Shaping a nanobody against an acyl-CoA dehydrogenase

Our starting design is a 121-residue nanobody that sits against strands and loops of an acyl-CoA dehydrogenase from Actinomycetes. Every structure and binding outcome here is a computed prediction, and none comes from an assay.

The target, possibly one domain of the protein: MVSMPRSARLAAWASAWLNGSGSLDDVLTRVCGDDEPHDVVDVPGTDGTVSLVAALPALRDAGVSSFRVVLPAPGDPTGLGGPADLNADAVDAGETVLAVGAGDTAYALVPDIQAFGPPGDQGHFVTWRCREAIRPPAGPSLSEAEQELSSNLREAGSALAKLDVAAWRPEVATLLEEVRSSRVAEPLPRGFPARAQLVAARSIRLMAVADFALTDDGGAVSASAAESRRALLTPLERAARHALVAACNALEE

The starting nanobody: QVQLQESGGGLVQAGGSLRLSCTYSGQILEVLALGWFRQAPGKERETVATIAGVEGYLQYADAVKGRFTISRDNAKDTVYLEMNSLKPEDTAVYYCASYARLSPYEPSENWGQGTQVTVSS

Numbering runs sequentially along each chain, not by an antibody scheme. The binder's Ala33, Phe37, Tyr99 and Glu109 gather around target Phe116, while its framework meets the adjoining target loop at Gly117, Pro118 and Asp121. Of its three binding loops, CDR1 reaches target Thr49 and Phe125, CDR2 lies near target Glu36, Asp39 and Ser51, and CDR3 extends toward target Arg129. We make each mutant from the best design so far, the working design, and compare the two.

Binder Val54, in CDR2, makes a backbone hydrogen bond to target Asp39 and nestles against Thr49, Val50 and Ser51. Is the predicted effect of Val54→Thr on affinity positive, negative, or null? Strongly negative. No reliable bound arrangement emerges. Threonine has nearly valine's shape, so the likely cost is a hydroxyl where a methyl group was sheltered.

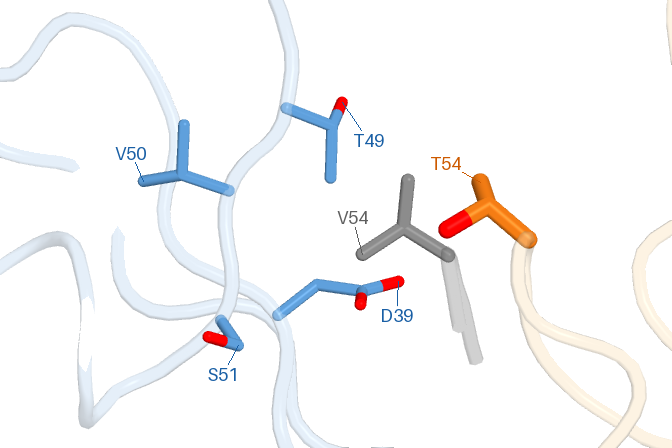
Val54→Thr beside target Asp39, Thr49, Val50 and Ser51, with the old side chain gray, the new one orange and target residues blue. Throughout, dashed lines are the polar contacts of just the one model drawn; the text counts only contacts that most of the models share.

In CDR1, binder Leu32 leans on target Phe125. Is the Leu32→Val mutant predicted to bind worse than the working design? No, they're comparable. Valine still reaches the ring, which may be enough, and binder Pro104 gains a backbone hydrogen bond to target Arg129. We keep leucine.

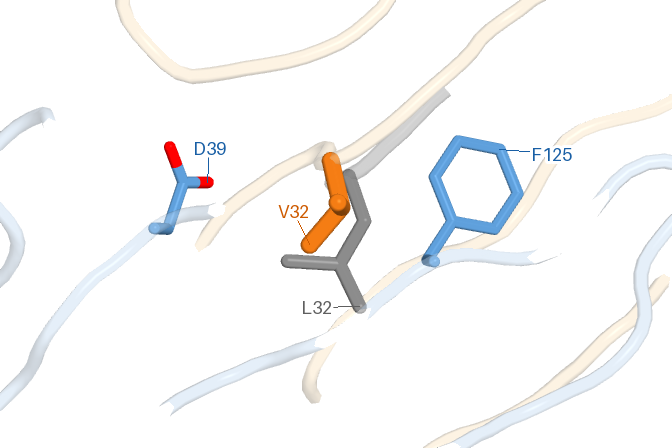
Leu32→Val with target Asp39 and Phe125.

Say we put Tyr57→His into CDR2, where the tyrosine rests on target Pro37. Gain, loss, or no real change in predicted binding? Gain, and this becomes the working design. Histidine rests on the same proline, so the contacts do not explain the improvement.

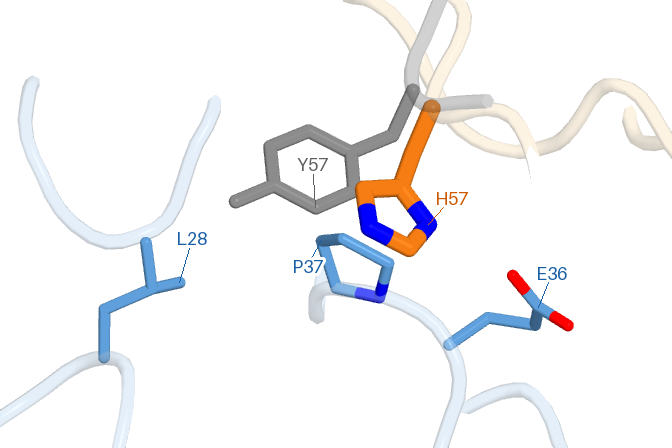
Tyr57→His with target Leu28, Glu36 and Pro37.

Binder Gly35 in CDR1 and Ser98 in CDR3 each graze target Phe116. Do Gly35→Pro and Ser98→Ala together disrupt the modelled association? Yes, severely. The mutant has no dependable placement. Proline may distort the backbone where glycine gave it freedom, but we cannot separate the two swaps.

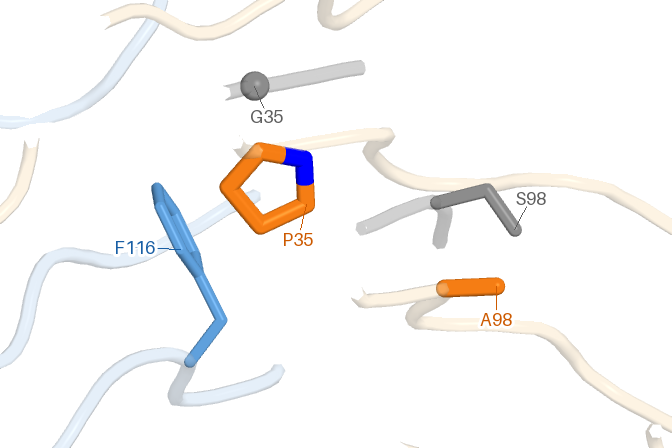
Gly35→Pro and Ser98→Ala with target Phe116.

Now pair Val54→Gly, at the CDR2 contact with target Asp39 and Thr49 through Ser51, with Ala97→Lys in CDR3, where alanine touches target Phe116. Is the computed effect on affinity positive, negative, or null? Strongly negative, with no convincing complex. Glycine removes a packing side chain and lysine brings a long, charged one near the ring; either could be responsible.

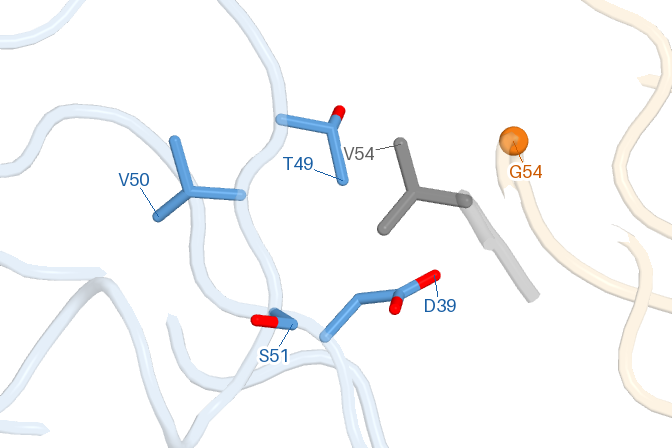
Val54→Gly, overlaid on the earlier design's pose, with target Asp39, Thr49, Val50 and Ser51.

Take Ser98→Pro alone, at the CDR3 serine that skims target Phe116. Is this mutant expected to bind worse? Yes, far worse, and where it would sit is unclear. With so little contact to lose, the likelier trouble is proline's rigid ring and missing backbone hydrogen.

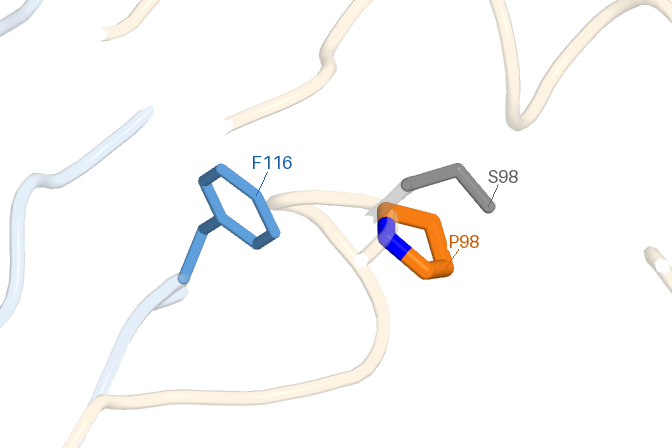
Ser98→Pro, overlaid on the earlier design's pose, with target Phe116.

Suppose Ala97→Leu enlarges the CDR3 alanine lying against target Phe116. Gain, loss, or no real change in modelled binding? No real change, so alanine stays. Leucine only brushes target Phe116 and Gly117. Binder Glu106 gains a hydrogen bond to target Gln114, while binder Phe37, Thr47 and Tyr99 give up contacts, changes that may cancel out.

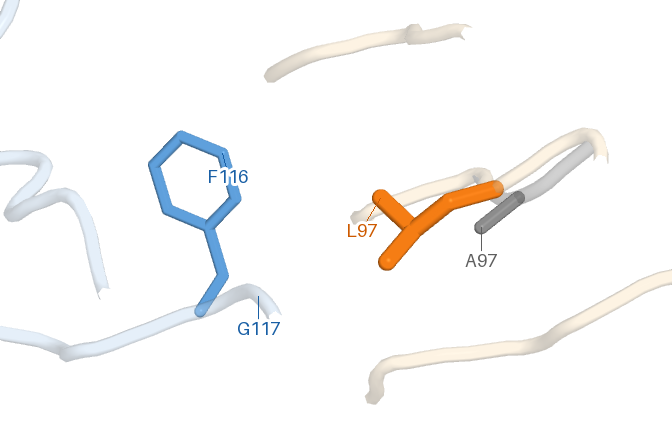
Ala97→Leu with target Phe116 and Gly117.

Binder Glu109, in CDR3, lies along target Phe116 and hydrogen-bonds to the backbone of Gly117. Does Glu109→Asp disrupt the predicted association? Yes, badly, leaving no trustworthy binding geometry. Aspartate keeps the charge but is a carbon shorter, which suggests that reach matters here.

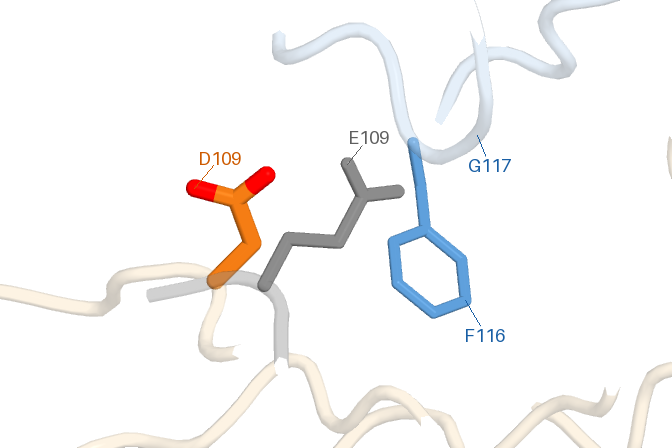
Glu109→Asp with target Phe116 and Gly117.

In CDR2, binder Glu55 touches target Ser51 and hydrogen-bonds to it. Is the expected effect of Glu55→Trp on affinity positive, negative, or null? Strongly negative. No clear complex results, perhaps because the broad, rigid indole cannot fit beside this target loop.

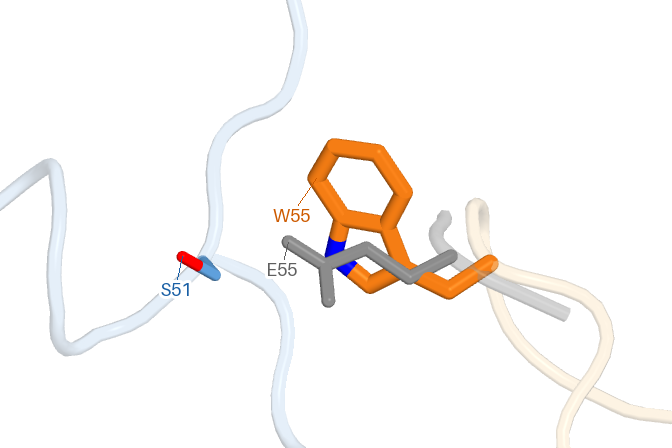
Glu55→Trp with target Ser51.

Binder Tyr105, in CDR3, rests against target Arg129. Is the Tyr105→Lys mutant predicted to be the poorer binder? No, they're comparable. Lysine makes no lasting target contact, so the tyrosine's contact probably contributes little. The working design stays as it is.

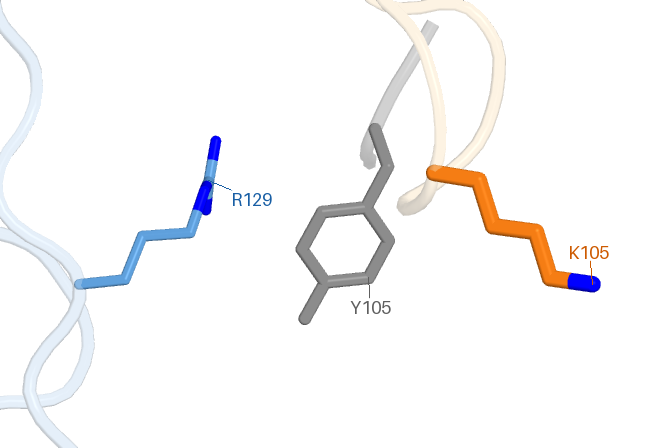
Tyr105→Lys with target Arg129.

Say we try Ser98→Arg at the binder's glancing contact with target Phe116. Gain, loss, or no real change in computed binding? A large loss, with no credible fit to the target. Arginine may be too bulky for the base of CDR3.

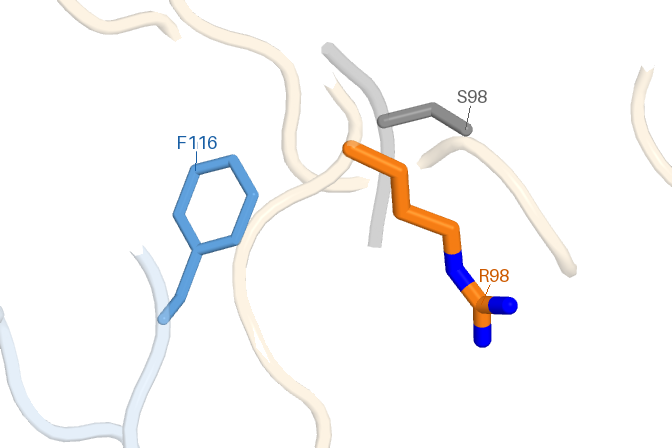
Ser98→Arg, overlaid on the earlier design's pose, with target Phe116.

In CDR1, binder Glu30 hydrogen-bonds to target Thr49, and binder Ala33 sits against target Phe116. Do Glu30→Lys and Ala33→Val disrupt the modelled association? Yes, severely. The mutant cannot be placed with confidence. The charge reversal, crowding at the ring, or both could be to blame.

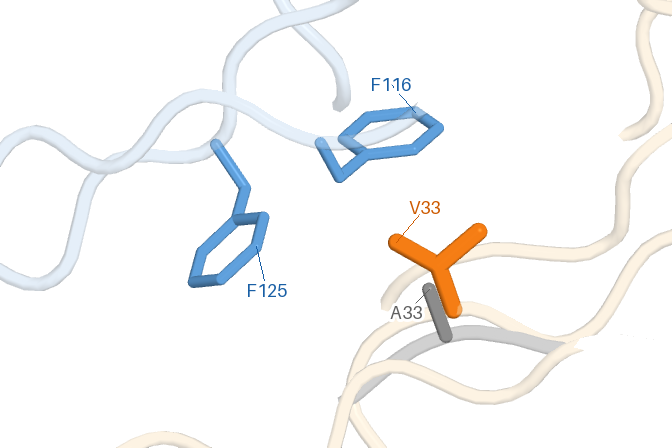
Ala33→Val with target Phe116 and Phe125.

Next come Glu55→Leu and Gln59→Arg in CDR2, where the glutamate hydrogen-bonds to target Ser51 and the glutamine hardly reaches target Glu36. Is their predicted effect on affinity positive, negative, or null? Positive, and both enter the working design. Leu55 settles against target Asp39, Thr49 and Val50, with a backbone hydrogen bond to Asp39, and Arg59 forms a salt bridge with target Glu36. Binder His57 gains hydrogen bonds to target Asp39 and the Pro37 backbone, while binder Ala52 leaves Glu36. Closer packing and paired charges both plausibly help, but neither swap can be credited alone.

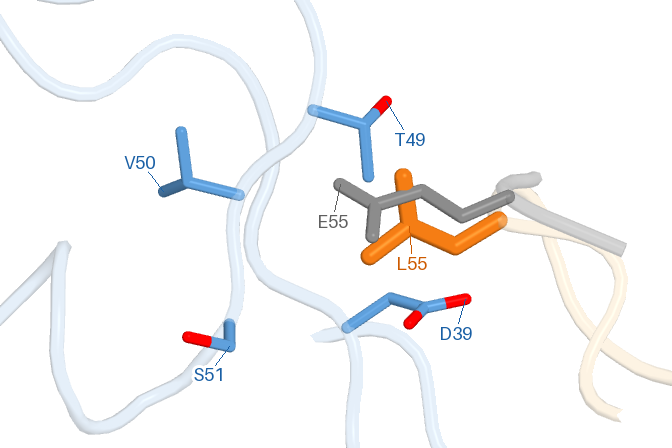
Glu55→Leu, with the earlier binder overlaid on the mutant's pose, beside target Asp39, Thr49, Val50 and Ser51.

Binder Ser103, in CDR3, has no consistent contact with the target. Is the Ser103→Lys mutant expected to bind worse? Yes, worse. Lysine finds no steady partner either, so the contacts leave this loss unexplained.

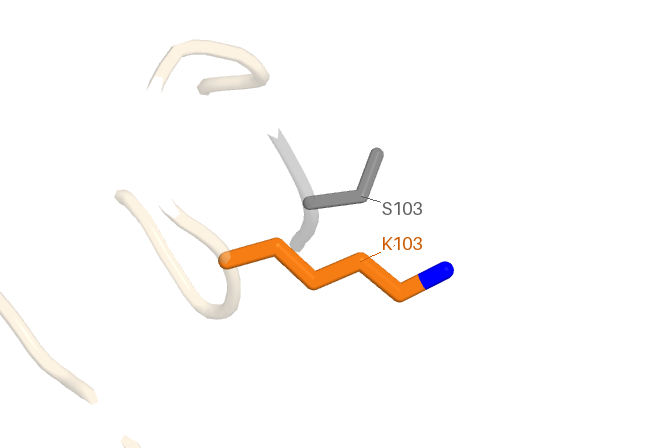
Ser103→Lys, with no target residue near enough to draw.

Suppose we make Tyr99→Lys in CDR3, where tyrosine hydrogen-bonds to target Gln114 and presses on Gln114, Phe116 and Phe125. Gain, loss, or no real change in predicted binding? Gain, and we carry it forward. Lysine keeps contact with Phe116 and hydrogen-bonds to the backbone of target Ala115. Binder Pro107 and Trp111 pick up contacts with target Gln114 and Gly117, respectively. Lysine's carbon chain probably stands in for some ring packing while its amine reaches the strand's backbone.

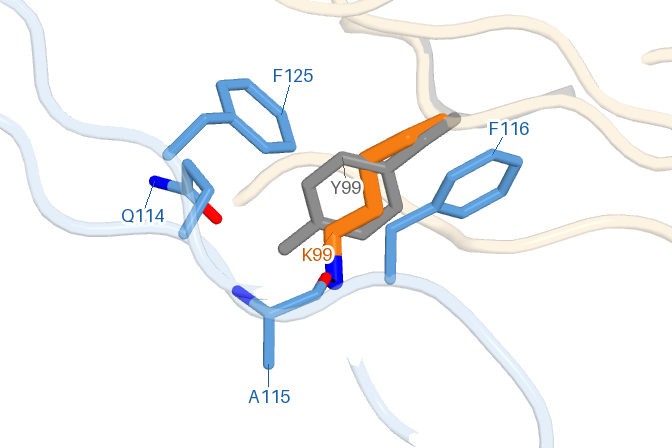
Tyr99→Lys with target Gln114, Ala115, Phe116 and Phe125.

Binder Leu32 now touches both Gln114 and Phe125 of the target. Does Leu32→Phe disrupt the computed association? Yes, it weakens. The new ring meets target Asp112 and Gln114 but leaves Phe125. Despite some added packing elsewhere, binder Leu55 and His57 lose hydrogen bonds and binder Thr50 leaves target Phe116, suggesting that the larger side chain nudges CDR2 out of place.

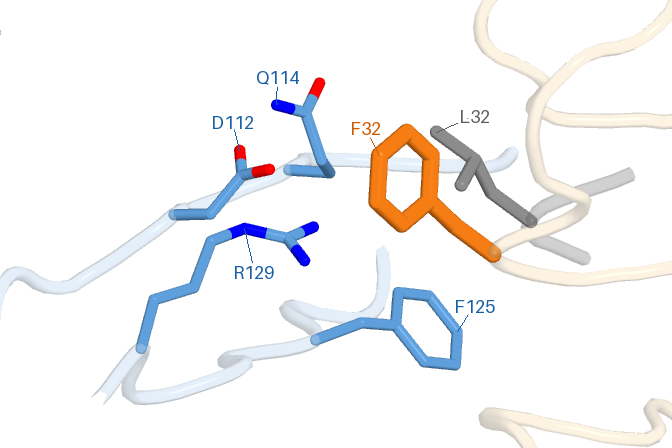
Leu32→Phe with target Asp112, Gln114, Phe125 and Arg129.

Binder Leu34, in CDR1, only grazes target Phe116. Is the modelled effect of Leu34→Glu on affinity positive, negative, or null? Negative. Glutamate grazes the same ring, so the contacts offer no explanation, though a charge here might unsettle the nanobody's own packing.

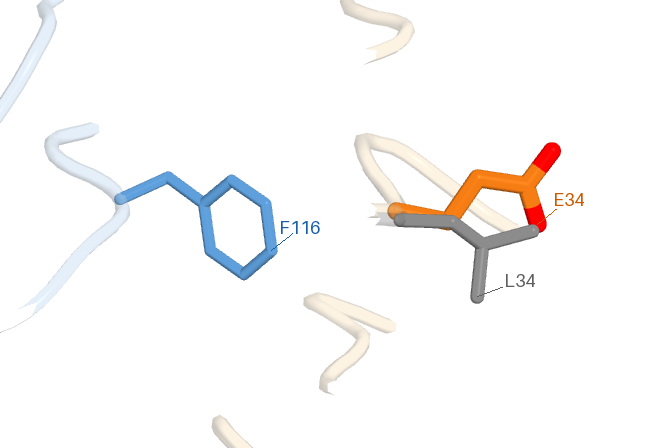
Leu34→Glu with target Phe116.

The best design overall carries Tyr57→His, Glu55→Leu, Gln59→Arg and Tyr99→Lys, and it is predicted to bind far better than the start.

Its sequence: QVQLQESGGGLVQAGGSLRLSCTYSGQILEVLALGWFRQAPGKERETVATIAGVLGHLRYADAVKGRFTISRDNAKDTVYLEMNSLKPEDTAVYYCASKARLSPYEPSENWGQGTQVTVSS

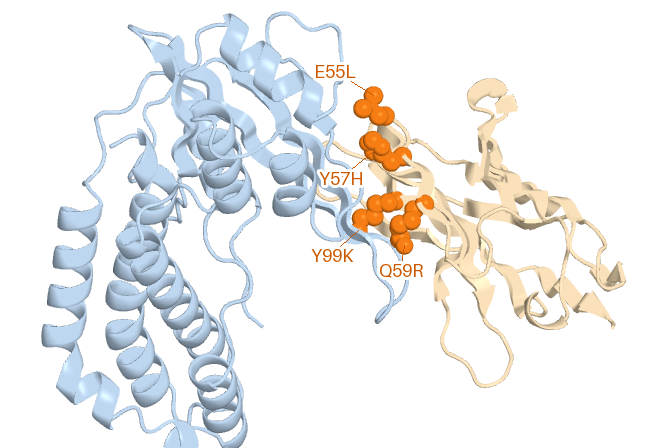
The whole final complex, with the target pale blue, the binder pale orange and side chains that differ from the start as orange spheres.

So what does this target want from a binder? The predictions favor a close fit around target Phe116, supplied by the binder's small Ala33 and Ala97, Thr50 and aromatic Phe37. They also favor long polar side chains, binder Lys99 and Glu109, that lie along that ring and hydrogen-bond to the nearby target backbone. Framework Arg45, Thr47 and Trp111 hold the adjoining loop, and a modest aliphatic residue at binder position 32 covers target Phe125. Along the target patch containing Glu36, Asp39 and Thr49, the favored CDR2 has valine at 54, histidine at 57, and leucine at 55 together with a positive arginine at 59.

On the binder, the predictions argue against threonine at 54, a shorter acid at 109, large aromatics at 32 or 55, and proline or arginine at 98. They also disfavor glutamate at 34 and lysine at 103, so a position with little target contact is not necessarily free to change.